# A minibinder for 8-oxo-dGTP diphosphatase

The target, 8-oxo-dGTP diphosphatase from Eubacteriales: MLAKNKSGWIVHEYLDVSEGDIGKYKNVTGSYAIIKIKDKYLIGYNNWRDQWEFPAGGIDAGETARQAAFRELFEETHQEVNDLEFKGLFRVTDSHGTEKYQAVYVGKLDELAPYVYSDSDEMTKIRLWDMKEDIGYVDECDVAIAKNVFCKR

The starting binder, 91 residues long: MSDLEEAEELLEEFESLFERSVEEGVSDEAGKRLDELALRADELSPALRRLIKASDYYMDMGYKDSSEFFAKKGRKEIAVARRLFEEVLRQ

The two are predicted to dock like this:
């Protein structure tokens, strides 16, 4: 077990597989888009869950995991990147004991584009975070995912 | 039973269970069943993939004070799944 968050989600293991291997896994349900700017990381605040989270969300019908990562990044943070690098899968269990896999992508920006607010989105603010400063509650599963992807590479 | 007939039965069960559980209160048992229904439905028809998002929103309804917000989000995903699936049935 790499992490468990307050909602009861568990991150079990990091699978350093290729993007072409995604189709071999059942229940790849979500994608992360973790964006690095210099030595910091883009993070957003979910006002409804009262926590900081990395950009991520569910993969839509007709959408690849890569496409979902780009879409969720823009929807949640209004940021766009030229490319995302696939970093692997994480085997997780949701709060109800269902095993799922989350795809993880990494991108880079030189600076944040202006955040154009929206009350219809889950995230109400964005910032850069070095994964060390105490900024309040951050989803432990998200932190574990980011640490495993960046510390190994 | 054909994949589409089974998928429609799963969608109907999902819709019913989601609404009953929203009214009666979020439970781990209902959440697990919703996850199972969504994952199986997606296997049978990709048009139903948004049920996975709906089951995720169901889990989020366990957060105090946020239950109505996430229930509304879940209902929107279910409605989209229903519409897309009905388009598949008309082909």

The site on the target is mostly loops, including K26 to T29, W48 and R49, I59 to A61, and S95 and H96. Strands supply W9, G58, D94, T98 and K100. All structures and outcomes here are a computer's predictions, not laboratory measurements.

Each step mutates the best design so far, called the parent sequence, and is judged against it.

## Helix 3

Q: The starting binder has no reliable modelled placement, so the contacts of its Y57 are unknown. Up, down or flat: how does Y57->F affect predicted binding?

A: Up, by a lot, and F57 is kept. The binder now settles into place, with F57 grazing target E122. Losing the hydroxyl may suit this spot, but so light a contact hardly explains the gain.

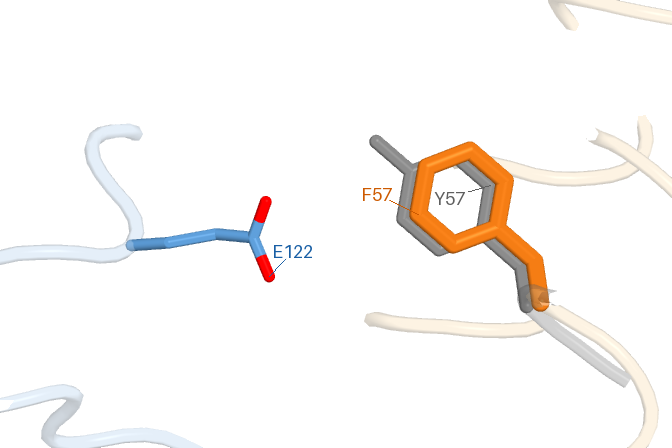
Y57->F near target E122, with the old side chain gray, the new one orange and target residues blue. The close-ups each come from a single predicted structure, whose polar contacts are dashed; the text follows the consensus of the predictions, so the two can differ.

Q: Binder Y58 rests against target H96. Is Y58->E deleterious to modelled binding?

A: Yes, severely, so Y58 stays. The variant has no dependable placement. Glutamate probably cannot replace the broad ring surface offered to the histidine.

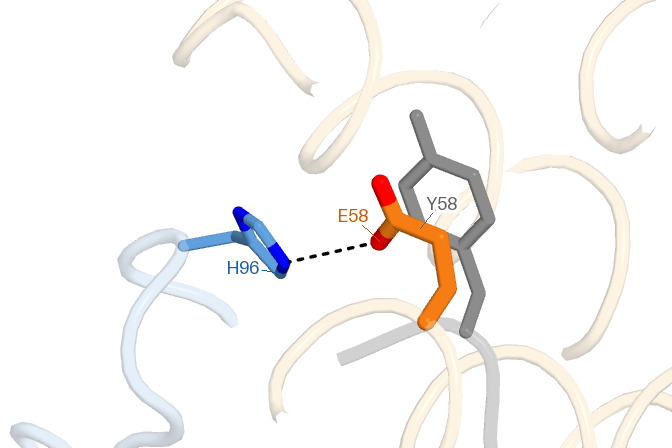
Y58->E near target H96.

Q: Binder Y63 lies against target S7 and R49. Assume Y63->E is introduced. Is binding predicted to drop?

A: Yes, sharply, and Y63 stays. No convincing complex forms. Despite the nearby arginine, a negative charge seems unwelcome, perhaps because it is costly to bury.

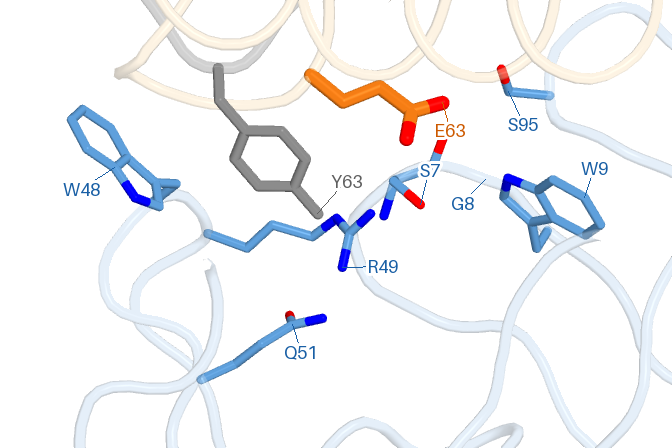
Y63->E among target S7, W9, R49 and S95.

Q: Binder M59 contacts target W9, D94 and H96. Does M59->S give better predicted affinity than the parent sequence has?

A: Yes, better predicted affinity, and S59 is adopted. It hydrogen-bonds to target H96, as binder D28 now does too. A small polar side chain may fit this partly polar patch better than methionine.

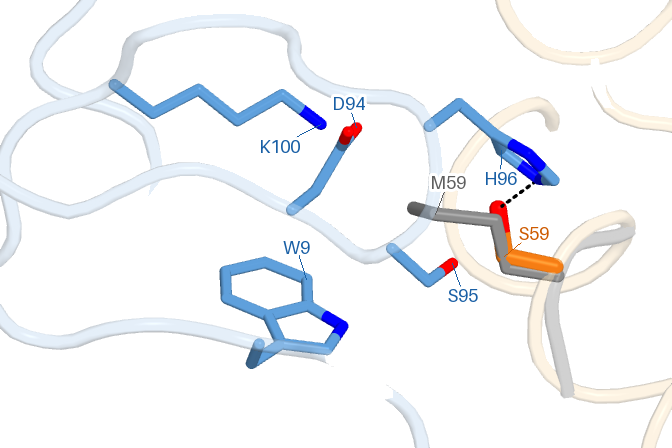
M59->S beside target W9, D94 and H96.

## Helix 2, the loops and the ends of helix 3

Q: On binder helix 2, K32 brushes target H96, G97 and T98, while E43 forms a salt bridge with target K26. Do K32->G and E43->P together send computed binding up, down or nowhere?

A: Far down, and neither is kept. G32 only skims target H96, and P43 has no lasting contact. Binder R50 also loses target D60, and binder K53 leaves target G58. Glycine and proline both tend to destabilize helices, so either could be responsible.

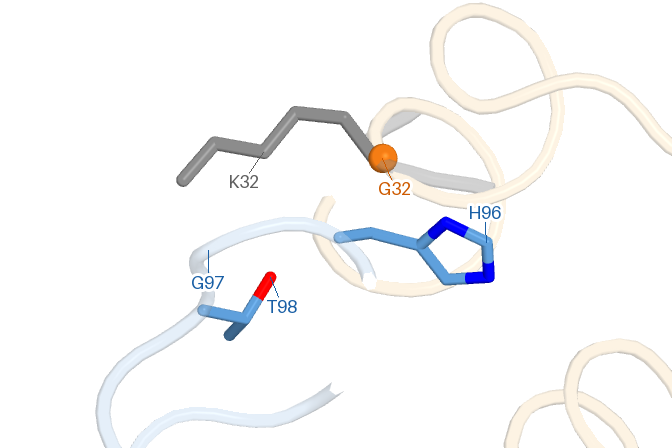
K32->G near target H96, G97 and T98.

Q: Binder R49, early in helix 3, leans on target D60 and A61. Is R49->V expected to harm binding?

A: Yes, greatly, so the arginine remains. The binder's placement becomes uncertain. Valine likely lacks the reach and positive charge that suit this acidic loop.

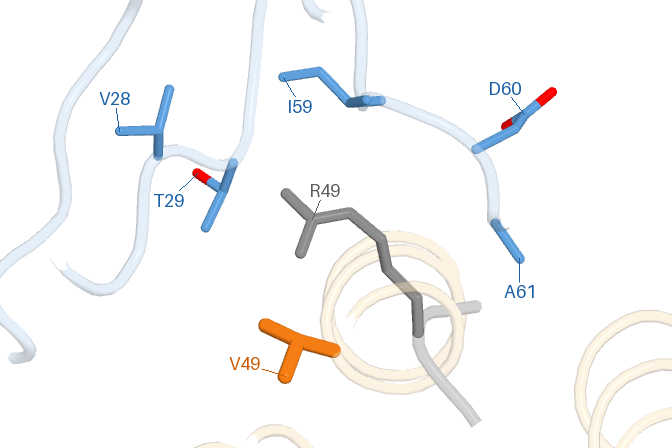
R49->V beside target I59, D60 and A61.

Q: Binder K64, in the loop after helix 3, has no consistent target partner. With K64->T, is binding predicted to drop?

A: No, it is predicted to rise, and T64 joins the parent sequence. It sits against target R49, while binder Y63 trades that arginine for target S95. The binder's own R49 gains contact with target I59. A short, neutral residue plausibly approaches the target's arginine more easily than lysine does.

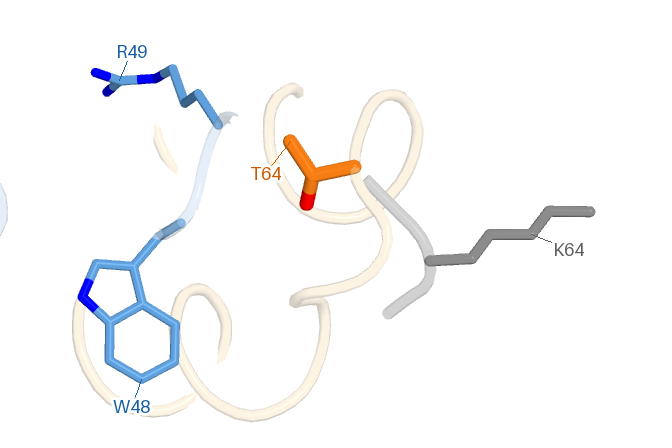
K64->T beside target W48 and R49.

Q: Binder D42, on helix 2, makes no stable target contact. Does D42->N improve on the parent sequence's predicted affinity?

A: No, predicted affinity is far poorer, and D42 stays. N42 also lacks a target partner. Binder K73 gains a salt bridge to target E122, while binder S66 loses its hydrogen bond to the backbone of target W48. These indirect shifts do not clearly explain so large a loss.

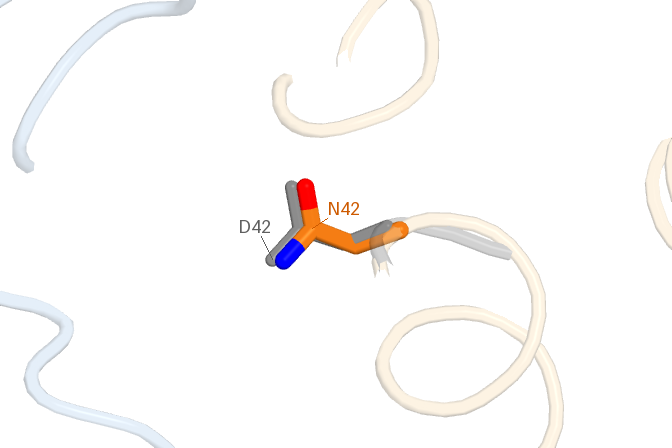
D42->N, with no target residue close enough to draw.

Q: Binder P46, in the loop before helix 3, grazes target A61. Up, down or flat: what does P46->L do to modelled binding?

A: Down, steeply, so P46 is retained. No reliable arrangement emerges. Proline's rigidity may position the neighbouring helices, which would matter more than its faint contact.

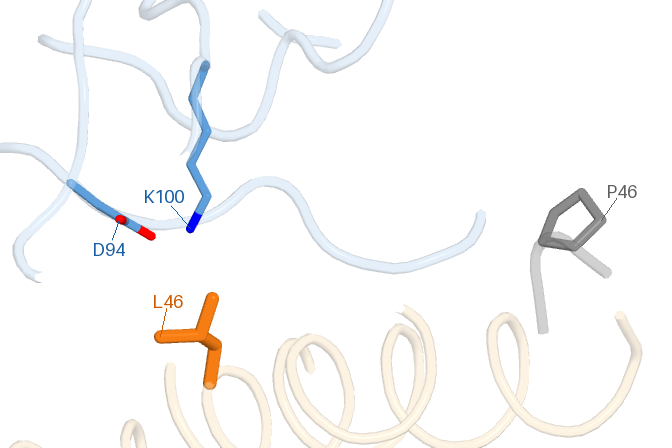
P46->L, shown with target D94 and K100.

Q: On binder helix 3, R50 presses against target D60 in a salt bridge, and G62 has no regular partner. Is combining R50->A with G62->L deleterious to predicted binding?

A: No, it is predicted to be advantageous, and both carry forward. A50 has no lasting target contact, L62 lightly meets target H96, and binder R49 loses hydrogen bonds to the backbone of target V28 and I59. The contacts do not explain the gain. A steadier helix might, but neither mutation can be credited alone.

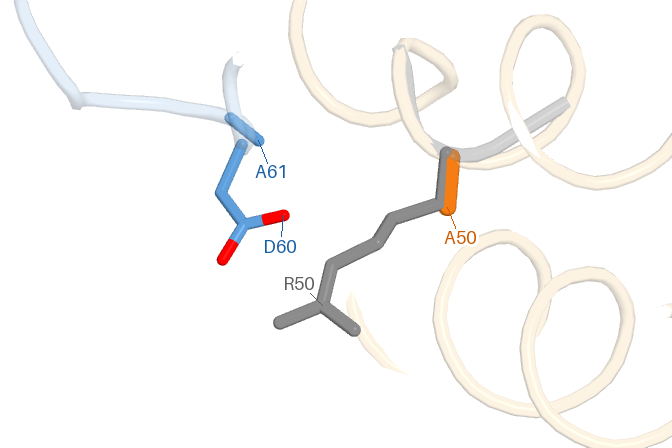
R50->A near target D60 and A61.

## Helix 3 and its neighbouring helices

Q: Binder Y63 now rests on target S7 and S95. Suppose Y63->N is made. Is binding predicted to fall?

A: No, it is predicted to stay about level, and the parent sequence stands. N63 still contacts target S7 and hydrogen-bonds to target S95. The ring appears dispensable, suggesting that glutamate's earlier problem is its charge.

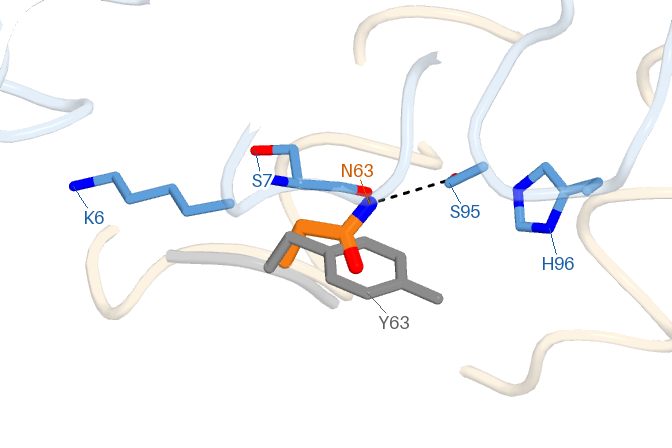
Y63->N beside target S7 and S95.

Q: Binder K53, on helix 3, lies against target G58 and forms a salt bridge with target D60, close to the like-charged target R71. Does K53->Y give better computed affinity?

A: No, much poorer computed affinity, so K53 stays. Y53 still meets target G58 and hydrogen-bonds to the backbone of target I59, but the salt bridge is gone. Binder D35 also loses its bridge to target K100, and binder R49 leaves target I59. The charge pairs probably outweigh the new bond.

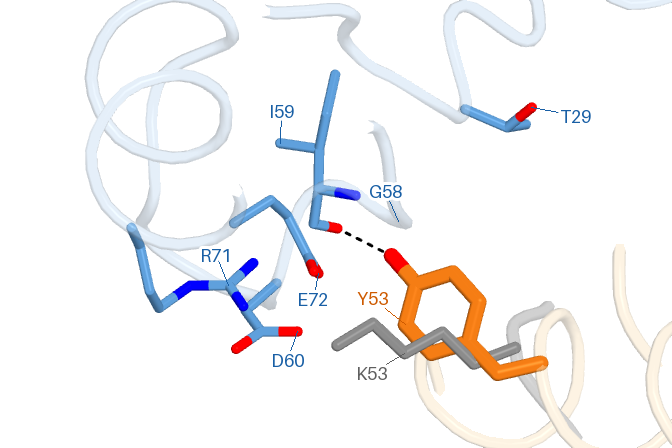
K53->Y among target G58, I59, D60 and R71.

Q: Binder F69, on helix 4, sits against target W48. Is predicted binding up, down or flat with F69->I?

A: Flat, and F69 is retained. I69 contacts the same tryptophan, now joined by binder K73. A nonpolar surface seems sufficient, with or without a ring.

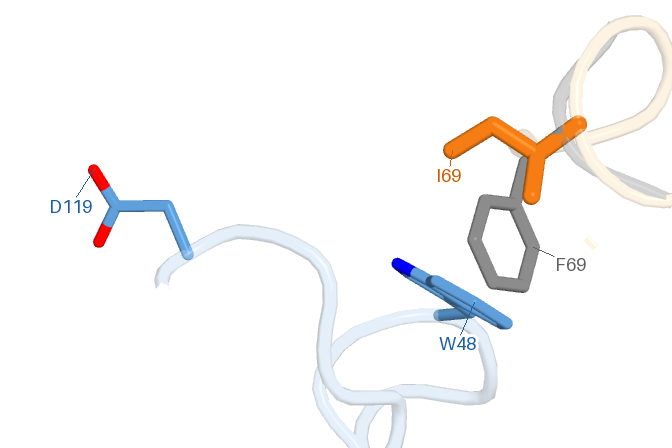
F69->I near target W48 and D119.

Q: Binder F57, on helix 3, skims target R49 and E122. Is F57->E deleterious to modelled binding?

A: Yes, strongly, so F57 remains. The binder loses its defined placement. Target E122 may repel glutamate, and tyrosine's poor showing also suggests a preference for nonpolar side chains here.

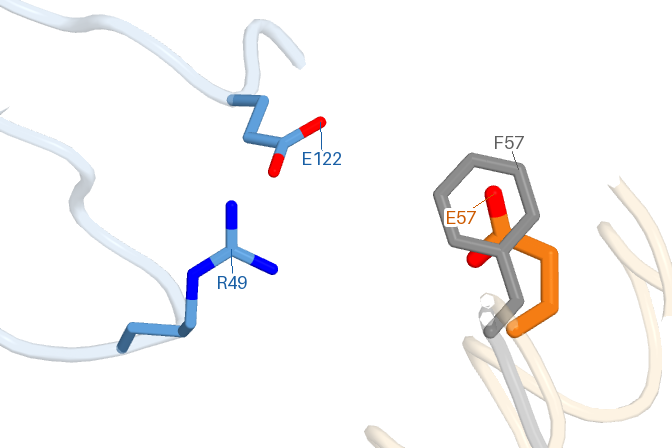
F57->E near target R49 and E122.

Q: Binder E43, on helix 2, pairs its charge with target K26. Assume E43->Q is introduced. Is binding predicted to weaken?

A: No, it is predicted to hold roughly steady, and E43 stays. Q43 only brushes target K26 and N27, and binder R49 leaves target I59. The salt bridge looks expendable, so the earlier loss with G32 and P43 probably has another cause, such as helix disruption.

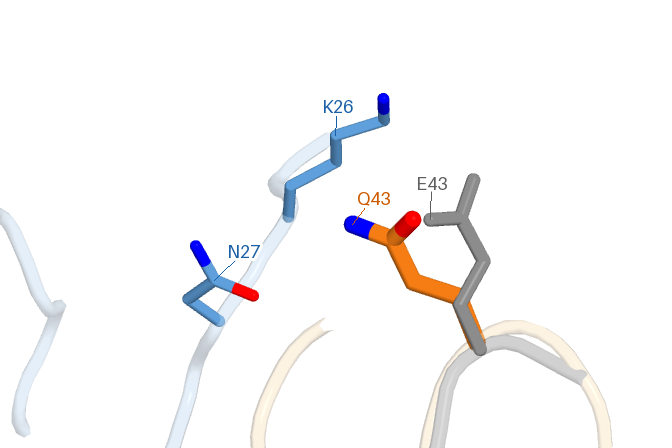
E43->Q beside target K26 and N27.

Q: Binder D56, on helix 3, contacts target W9 and bridges to target K100, near the like-charged target D94. Binder T64 rests on target R49. Do D56->R and T64->K together improve predicted affinity?

A: No, predicted affinity is far poorer, and neither is kept. No trustworthy complex forms. Repulsion between R56 and target K100 is plausible, but T64->K also reverses a helpful mutation, so their effects cannot be separated.

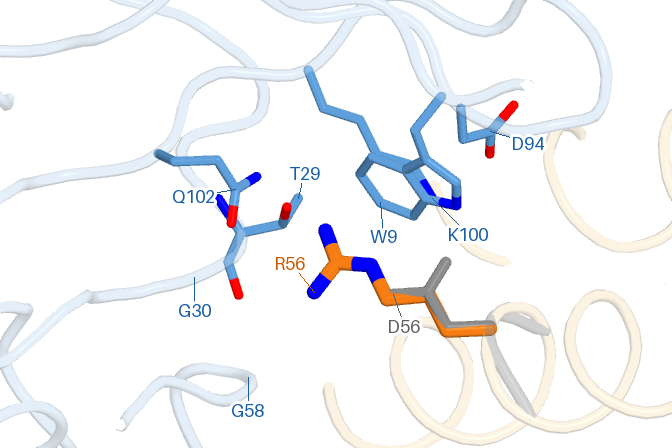
D56->R among target W9, D94 and K100.

## The whole interface

The best design carries R50->A, Y57->F, M59->S, G62->L and K64->T. It has a confidently modelled interface and is predicted to bind far better than the start.

Its sequence: MSDLEEAEELLEEFESLFERSVEEGVSDEAGKRLDELALRADELSPALRALIKASDFYSDMLYTDSSEFFAKKGRKEIAVARRLFEEVLRQ

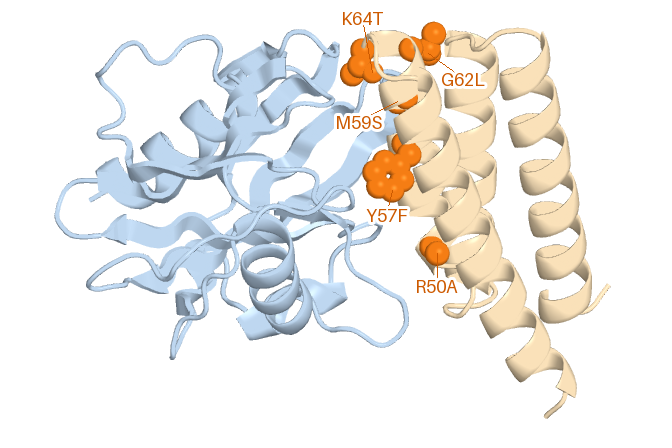
The final complex, with the target pale blue, the binder pale orange and side chains that differ from the start as orange spheres.

The predictions favor an interface carried by binder helix 3. Long, positive R49 and K53 face the target's D60 region, while acidic binder D56 and D60 pair with target K100 and R49, respectively. The binder does best with nonpolar F57, aromatic Y58, small polar S59, a neutral residue at 63 and short, uncharged T64 in the following loop.

On the flanks, binder D28 and D35 engage target H96 and K100, and binder S66, F69 and F70 gather around target W48. Binder position 69 accepts either nonpolar side chain tried, and 43 needs no charge.

The predictions argue against glutamate at binder positions 57, 58 and 63, against removing the positive side chains at 49 and 53, and against placing glycine and proline together in helix 2. They also favor keeping binder D42 and P46, although these have little or no contact with the target.